Researcher: The target is TorS, the sensor of the TMAO reductase system from Cognatishimia, possibly a single domain of it: MLDHQKINQLRNDLGAEGFAEIVDIFYEEVEEVFGRIQNDGASGTDMHFLKGSGANVGFAAFSKTCQIAEHSLNEGAQADLDAVRSSFYQSKQAFVAEFLEDQS

The starting nanobody, numbered sequentially along the chain, is: QVQLVESGGGLVQAGGSLRLSCAASGITFSIDQVGWYRQAPGKERELVAGIDLASGFPYYADSVKGRFTISRDNAKNTVYLQMNSLKPEDTAVYYCAAFFFRRSPYAYWGQGTQVTVSS

The predicted pose of the binder on its target:
């Protein structure tokens, strides 16, 4: 679900506060896209953006799910947007349960 | 201090149903998400279901999709897990967790409730 090495490297490189700010920005970006696609539908470009953003913060399962959705949309098929949202929220909980609680 | 109390566990035959409750008290901040986790003996704790409280969006592990339903009652500050079509593989201690994602993200965990599904 999560890329442990990527997350640990980012946390070490940025410090706890800097890493938290990047993760907060990532969360806001994803929620903004979710709001838009709920109203207007999703595009391959939306999923490409989410795929890249997820990979950058180590949300590997979310990034992979976005890649699958991107592929489907680029071929003119429907994408499983509930799977995209589900993987995002599951990754957020896994992130806290696995990584942030290890610091306490 | 935040306290989470699970209830509703017990012994049930395969194919049966249980409803777990997670009541939260002592909260001075809005909870961002609530999740149900389970841990069988000798295994790691795993996510079962969760709900984002701002949007109300529920999500499930693949192993329980279609059988379990997470829901909330904001007036009672309580989250429920309706478990249908139970299998022996569902036998575990079930924990609820309240997640706070802002500033210093952290989770509070309940003490757990045993669910045992006999074949």
């Amino acid at each position: 679900m999560l890329d442990h090495q990527k997350i640990n490297q980012l946390r070490n490189d940025l410090g706890a506060e800097g890493f938290a700010e990047i993760v907060d920005i990532f969360y806001e970006e994803v929620e903004e896209v979710f709001g838009r696609i709920q109203n207007d539908g999703a595009s391959g470009t939306d999923m490409h953006f989410l795929k890249g953003s997820g990979a950058n913060v180590g949300f590997a399962a979310f990034s992979k799910t976005c890649q699958i959705a991107e592929h489907s949309l680029n071929e003119g098929a429907q994408a499983d947007l509930d799977a995209v949202r589900s993987s995002f929220y599951q990754s957020k909980q896994a992130f806290v349960a696995e990584f942030l609680e290890d610091q306490s | 201090q935040v306290q989470l109390v699970e209830s509703g566990g017990g012994l049930v035959q395969a194919g049966g149903s249980l409803r777990l409750s997670c009541a939260a008290s002592g909260i001075t901040f809005s909870i961002d998400q609530v999740g149900w986790y389970r841990q069988a003996p000798g295994k790691e704790r795993e996510l079962v279901a969760g709900i984002d409280l701002a949007s109300g969006f529920p999500y499930y592990a693949d192993s329980v999709k279609g059988r379990f339903t997470i829901s909330r009652d904001n007036a009672k500050n309580t989250v429920y897990l309706q478990m249908n079509s139970l299998k022996p593989e569902d036998t575990a201690v079930y924990y609820c967790a309240a997640f706070f994602f802002r500033r210093s993200p952290y989770a509070y965990w309940g003490q757990g409730t045993q669910v045992t599904v006999s074949s």

Modeller: All structures and changes in binding discussed here are calculated predictions, and none is a measurement.

Researcher: What happens with F99->T, in the binder's CDR3?

Modeller: It is disfavored by the calculation. In the starting design, the phenylalanine ring lies against the target's Q93 and V96. With the much smaller threonine, the nanobody has no reliable placement on the target, so there are no new contacts to compare. Losing the ring's surface may be the cost in this sequence, but that is only an inference. The starting design remains the reference.

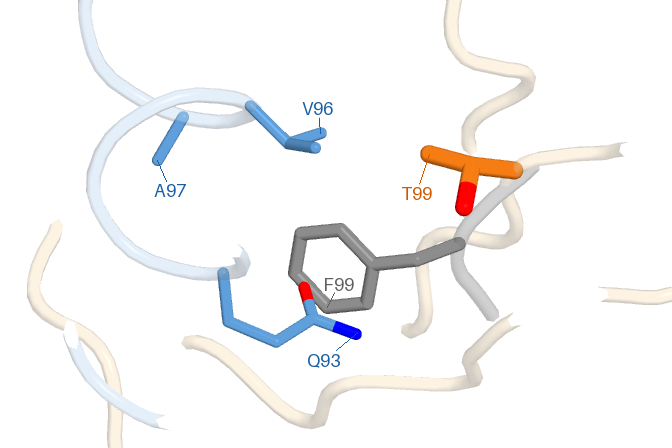
F99->T beside the target's Q93, V96 and A97, with the old side chain in gray, the new one in orange and target residues in blue. In every panel, a dashed line is a polar contact in that particular model; the text follows the consensus of the predictions, so the two can differ.

Researcher: And F99->L at the same position?

Modeller: This mutant also comes out behind in the prediction. Leucine is hydrophobic, like phenylalanine, but branched where the ring is flat. The complex is again too uncertain to interpret, which suggests that hydrophobicity alone cannot replace the ring against the target's Q93 and V96 here. F99 stays.

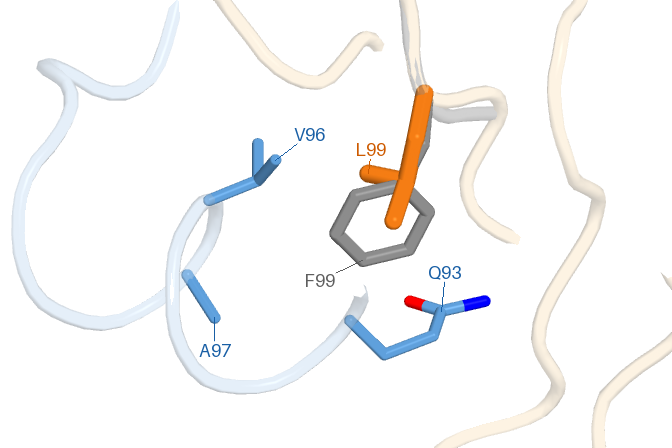
F99->L with the target's Q93, V96 and A97.

Researcher: What about G35->N, in CDR1?

Modeller: It is predicted to bind more weakly than the reference. The binder's G35 only grazes the target's Q93. Asparagine adds an amide that could in principle hydrogen-bond to a glutamine, but no trustworthy arrangement of the complex emerges. There may be little room for a side chain here, and the glycine is kept.

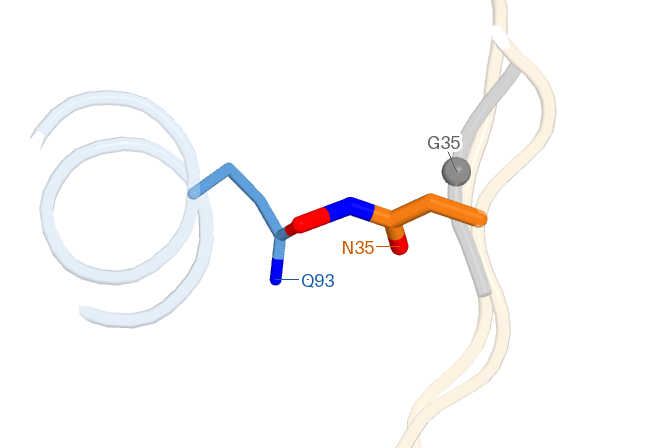
G35->N next to the target's Q93.

Researcher: How does Y106->R, in CDR3, compare?

Modeller: That mutation is computed to be favorable, and the mutant becomes the reference. The tyrosine makes only glancing contact with the target's V96. The arginine brushes both V96 and the target's Q103, with no salt bridge, while the binder's Y59 stops resting against the target's Q93. A flexible, charged side chain may suit the edge of the interface, but these contacts don't explain the gain.

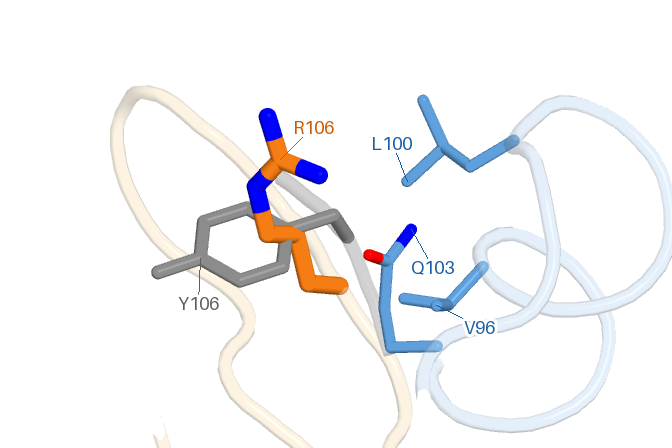
Y106->R with the target's V96, L100 and Q103.

Researcher: With R106 in place, what does F101->E do in the same loop?

Modeller: It is expected to enhance affinity. The phenylalanine lies across the target's K92, Q93 and V96. Glutamate keeps contact with K92 and V96 and adds a salt bridge to K92. A ring can cover a lysine's hydrocarbon stem, whereas a carboxylate can pair with its charged tip, which probably accounts for the improvement. The binder's Q33 also settles against the target's Q93 and gains a hydrogen bond to the backbone of the target's Y89. The reference now carries R106 and E101.

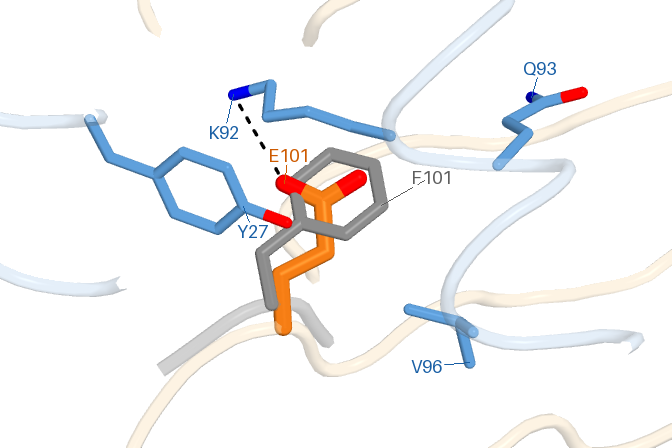
F101->E among the target's Y27, K92, Q93 and V96.

Researcher: What is the result for Q33->T, in CDR1?

Modeller: The calculation strongly disfavors it. The binder's Q33 nestles against the target's Y89 and Q93, hydrogen-bonding to the backbone of the former as well as to the latter. With threonine, the binding mode can no longer be modelled with confidence. Threonine is polar too, but it likely lacks the reach to bridge those residues as glutamine's amide does. Q33 is retained.

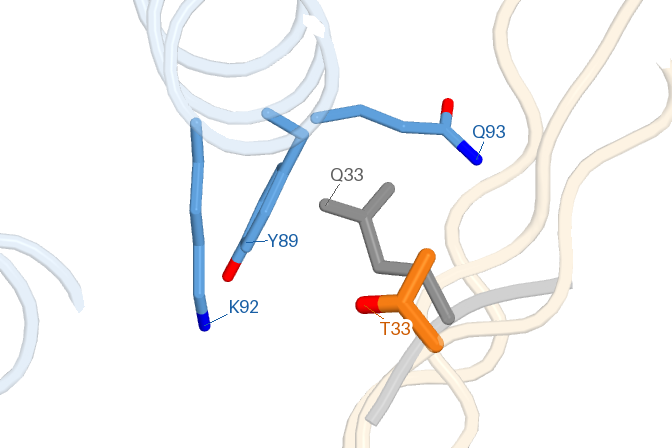
Q33->T with the target's Y89, K92 and Q93.

Researcher: And R103->Y, in the binder's CDR3?

Modeller: Predicted binding is essentially unchanged. Neither the arginine nor the tyrosine keeps any consistent contact with the target, which is presumably why trading a positive charge for an aromatic ring matters so little. Belonging to CDR3 does not by itself put a residue in the interface. The reference keeps R103.

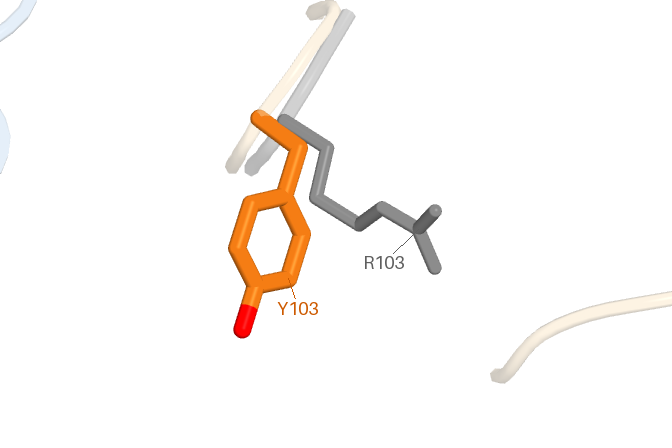
R103->Y, with no target residue near enough to be drawn.

Researcher: What does F99->T do in the current reference?

Modeller: Here it comes out far ahead in the prediction. Threonine preserves the phenylalanine's contacts with the target's Q93 and V96, adds the target's A97 and hydrogen-bonds to Q93. Its hydroxyl and methyl group seem well matched to a patch where an amide sits beside small hydrophobic side chains.

Nearby, the binder's Y37 and Y59 give up their hydrogen bonds to Q93. Y37 now leans on the target's Q93 and A97 and hydrogen-bonds to its E98, so the smaller residue may let the framework seat differently.

The same mutation is disfavored in the starting design, which lacks R106 and E101. Perhaps the salt bridge to K92 steadies the loop enough to make the ring dispensable, but the comparison cannot separate the roles of those two residues. T99 joins them in the reference.

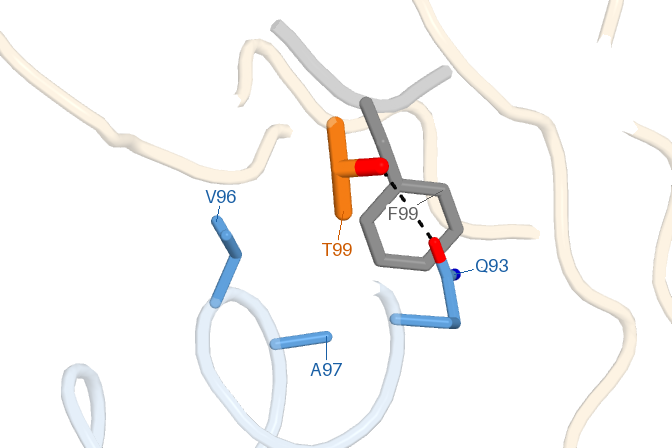
F99->T shown with the target's Q93, V96 and A97.

Researcher: How does D52->E, in CDR2, fare?

Modeller: It is predicted to bind much more weakly. Aspartate and glutamate both sit against the target's Y89, so the local contact looks similar. The loss appears in CDR3, where the binder's R102 leaves the target's Y27 and breaks its salt bridge with the target's E28. The charge is the same, so the extra length may be disturbing the neighboring loop. D52 stays.

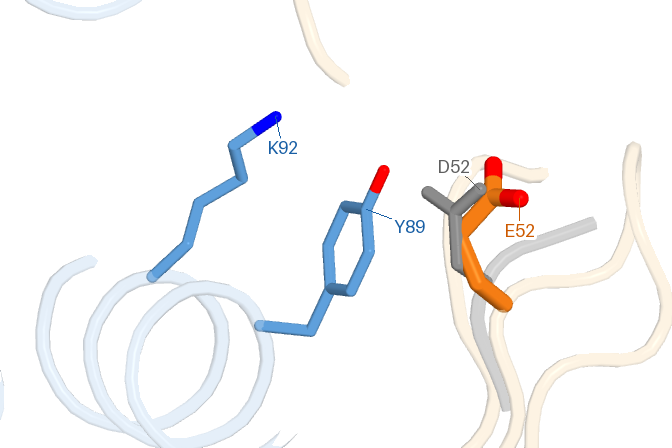
D52->E near the target's Y89 and K92.

Researcher: What about T99->S?

Modeller: A large drop in affinity is expected. Serine keeps a hydroxyl but lacks threonine's methyl group. It touches only the target's V96, losing the contact with the target's A97 and both the contact and the hydrogen bond with Q93. The methyl probably fills space and helps aim the hydroxyl.

The binder's Q33 also shifts from the target's Y89 to K92, and the binder's Y37 trades its hydrogen bond to E98 for one to the backbone of Q93. A salt bridge appears between the binder's D32 and the target's K92, but evidently doesn't compensate. The reference keeps T99.

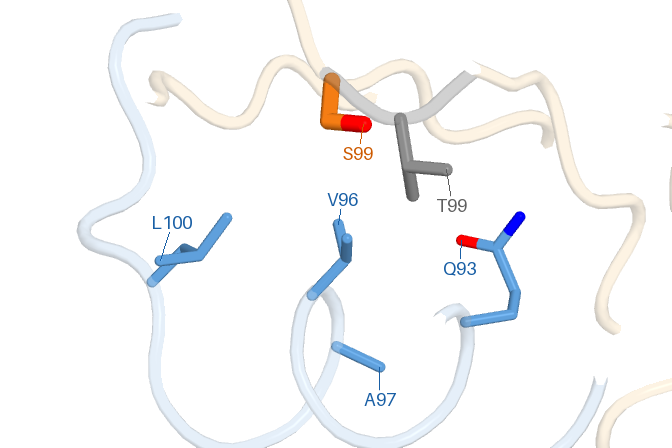
T99->S with the target's Q93, V96, A97 and L100.

Researcher: Returning to CDR2, what happens with D52->H?

Modeller: This mutant falls far behind in the prediction. Histidine keeps aspartate's contact with the target's Y89 and even hydrogen-bonds to it, and the binder's D32 pairs with the target's K92. However, the binder's Q33 loses its hydrogen bond to the Y89 backbone, and its Y37 lifts off the target's Q93 and A97. Both replacements for D52 are larger than aspartate, so a limit on size would fit both results. The aspartate is kept.

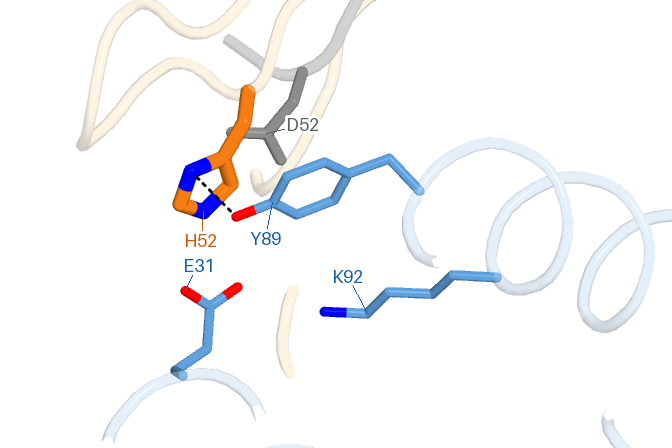
D52->H with the target's E31, Y89 and K92.

Researcher: What does the calculation make of G35->L?

Modeller: It is computed to be highly unfavorable. Leucine presses against the target's Q93, which glycine merely skims, but the binder's Q33 loses its close fit to Y89 and Q93 and its hydrogen bond to the Y89 backbone. The binder's D52 also ends up near the target's E31, bringing negative charges together. Although the binder's D32 pairs with K92 and its Y37 hydrogen-bonds to Q93, the added bulk seems to displace better interactions than it creates. The reference is unchanged.

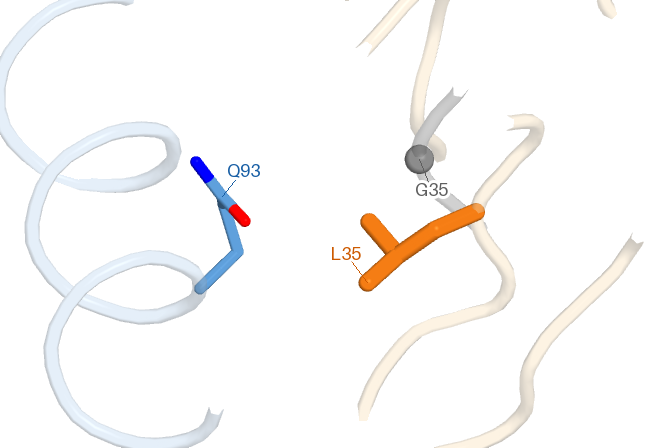
G35->L beside the target's Q93.

Researcher: And G35->Y?

Modeller: The mutant is predicted to bind far more weakly. In place of glycine's light touch on the target's Q93, a large ring has to be accommodated, and the calculation finds no dependable way to seat the nanobody. Crowding is plausible, though there are no contacts to confirm it. G35 remains.

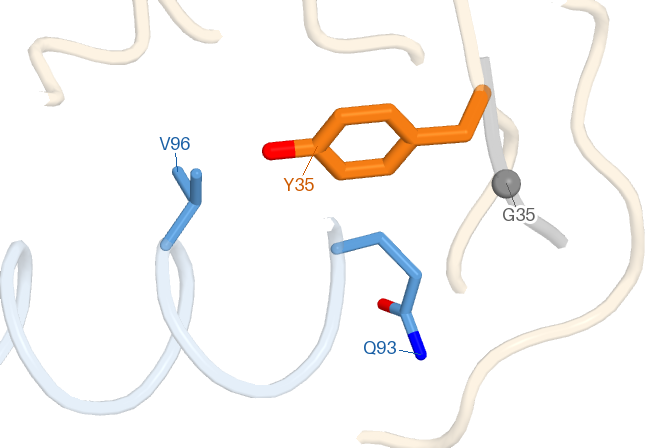
G35->Y with the target's Q93 and V96.

Researcher: How about G35->S?

Modeller: It too is heavily disfavored by the calculation. Unlike glycine, serine fits closely against the target's Q93 and hydrogen-bonds to it. Yet the binder's Q33 loses its own fit to Q93 and its bond to the Y89 backbone, and the binder's Y37 lets go of the target's E98. The binder's D32 again pairs with K92, and its D52 again approaches E31. Since asparagine, leucine, tyrosine and serine all fare worse, the likely value of glycine is the space it leaves around Q93. It stays in the reference.

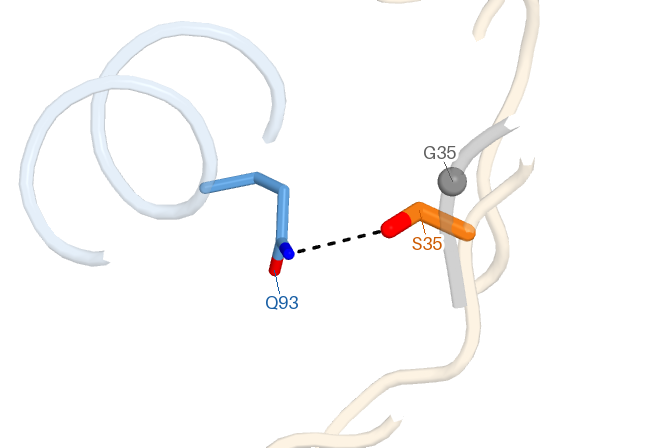
G35->S alongside the target's Q93.

Researcher: What is the outcome of P105->R, in CDR3?

Modeller: It is expected to reduce affinity sharply. Proline rests on the target's hydrophobic V96 and L100. Arginine keeps L100 but leaves V96, reaching to the target's A20 and forming a salt bridge with its D24. The nanobody shifts on the target, its Q33 coming away from Y89 and its Y37 exchanging E98 for hydrogen bonds to Q93. Even with the binder's D32 also pairing with K92, the new salt bridges seem a poor trade for a compact residue that covers a nonpolar patch and stiffens the loop. P105 is retained.

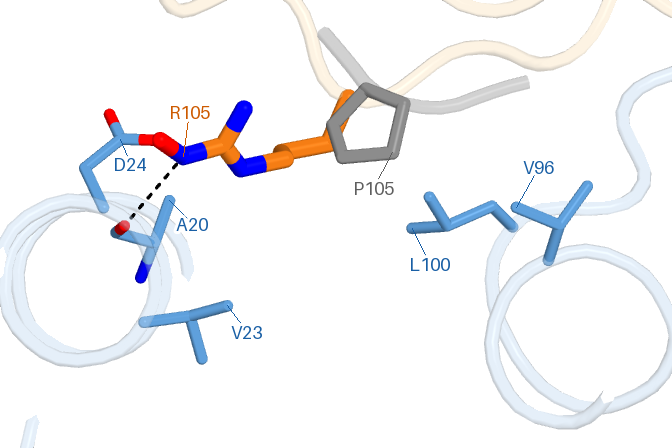
P105->R among the target's A20, V23, D24, V96 and L100.

Researcher: What about A97->S, at the start of the binder's CDR3?

Modeller: That one comes out well behind in the prediction. The alanine has only a marginal contact with the target's Q93, and serine has no lasting one. The binder's Q33 loses its bond to the Y89 backbone, and its Y37 hydrogen-bonds to the target's Q93 instead of E98. The binder's D32 pairs with K92, while its D52 nears the like-charged E31. A hydroxyl may unsettle the base of the loop, but the residue's own contacts don't account for so large an effect. The alanine stays.

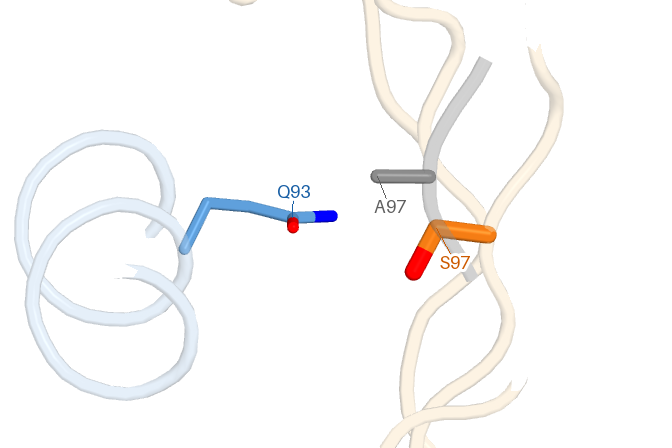
The binder's A97->S near the target's Q93.

Researcher: And E101->R in the binder?

Modeller: The charge reversal is computed to be very unfavorable. Glutamate lies along the target's K92 and forms a salt bridge with it. Arginine instead contacts the target's Y27 and pairs with its E31, while leaving a positive charge close to K92. The binder's D32 picks up that lysine, but its Q33 loses hold of the Y89 backbone and Q93, and its Y37 leaves the target's A97. Glutamate outranks both phenylalanine and arginine here, which suggests that complementing K92 is what counts. The reference keeps E101.

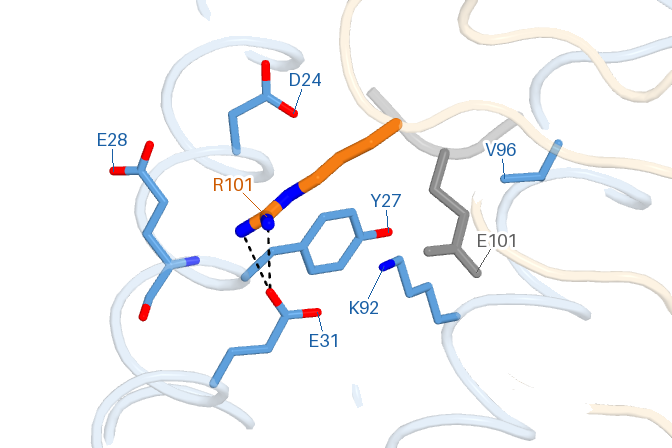
The binder's E101->R with the target's D24, Y27, E28, E31, K92 and V96.

Researcher: Which design is best overall?

Modeller: The one carrying Y106->R, F101->E and F99->T. It is predicted to bind much more tightly than the starting design, and its interface is modelled with confidence. Its sequence is: QVQLVESGGGLVQAGGSLRLSCAASGITFSIDQVGWYRQAPGKERELVAGIDLASGFPYYADSVKGRFTISRDNAKNTVYLQMNSLKPEDTAVYYCAATFERRSPRAYWGQGTQVTVSS

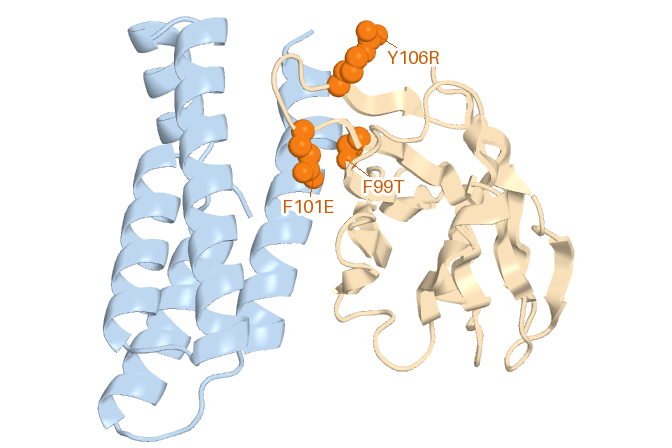
The whole final complex, with the target in pale blue, the binder in pale orange and the side chains that differ from the start as orange spheres.

Researcher: So what does this target want from a binder?

Modeller: The predictions favor a close fit along the helical face running from the target's Y89 to L100. On the binder, that means a long amide at 33 to reach the Y89 backbone and an acid at 101 to pair with K92. Position 99 wants threonine's hydroxyl and methyl against Q93, V96 and A97, a preference seen only once E101 and R106 are present. Compact proline at 105 covers V96 and L100. Arginine is favored over tyrosine at 106 for unclear reasons, while 103 accepts either.

Other binder residues support the modelled interface, though no mutant tests them. F57 and Y59 lay aromatic rings against the target's stretch from D82 to Q90, and L47 meets Q90 and Q93. R102 pairs with the target's E28, while Y37 and W109 hydrogen-bond to the target's E98 and E101, respectively.

The calculations argue against adding a side chain at the binder's G35, enlarging its D52, putting a hydroxyl on its A97 or placing a positive charge at 101. A new hydrogen bond or salt bridge is no guarantee of better predicted binding, and the designs that come out ahead gain theirs while keeping the binder's Q33 and Y37 engaged with the target.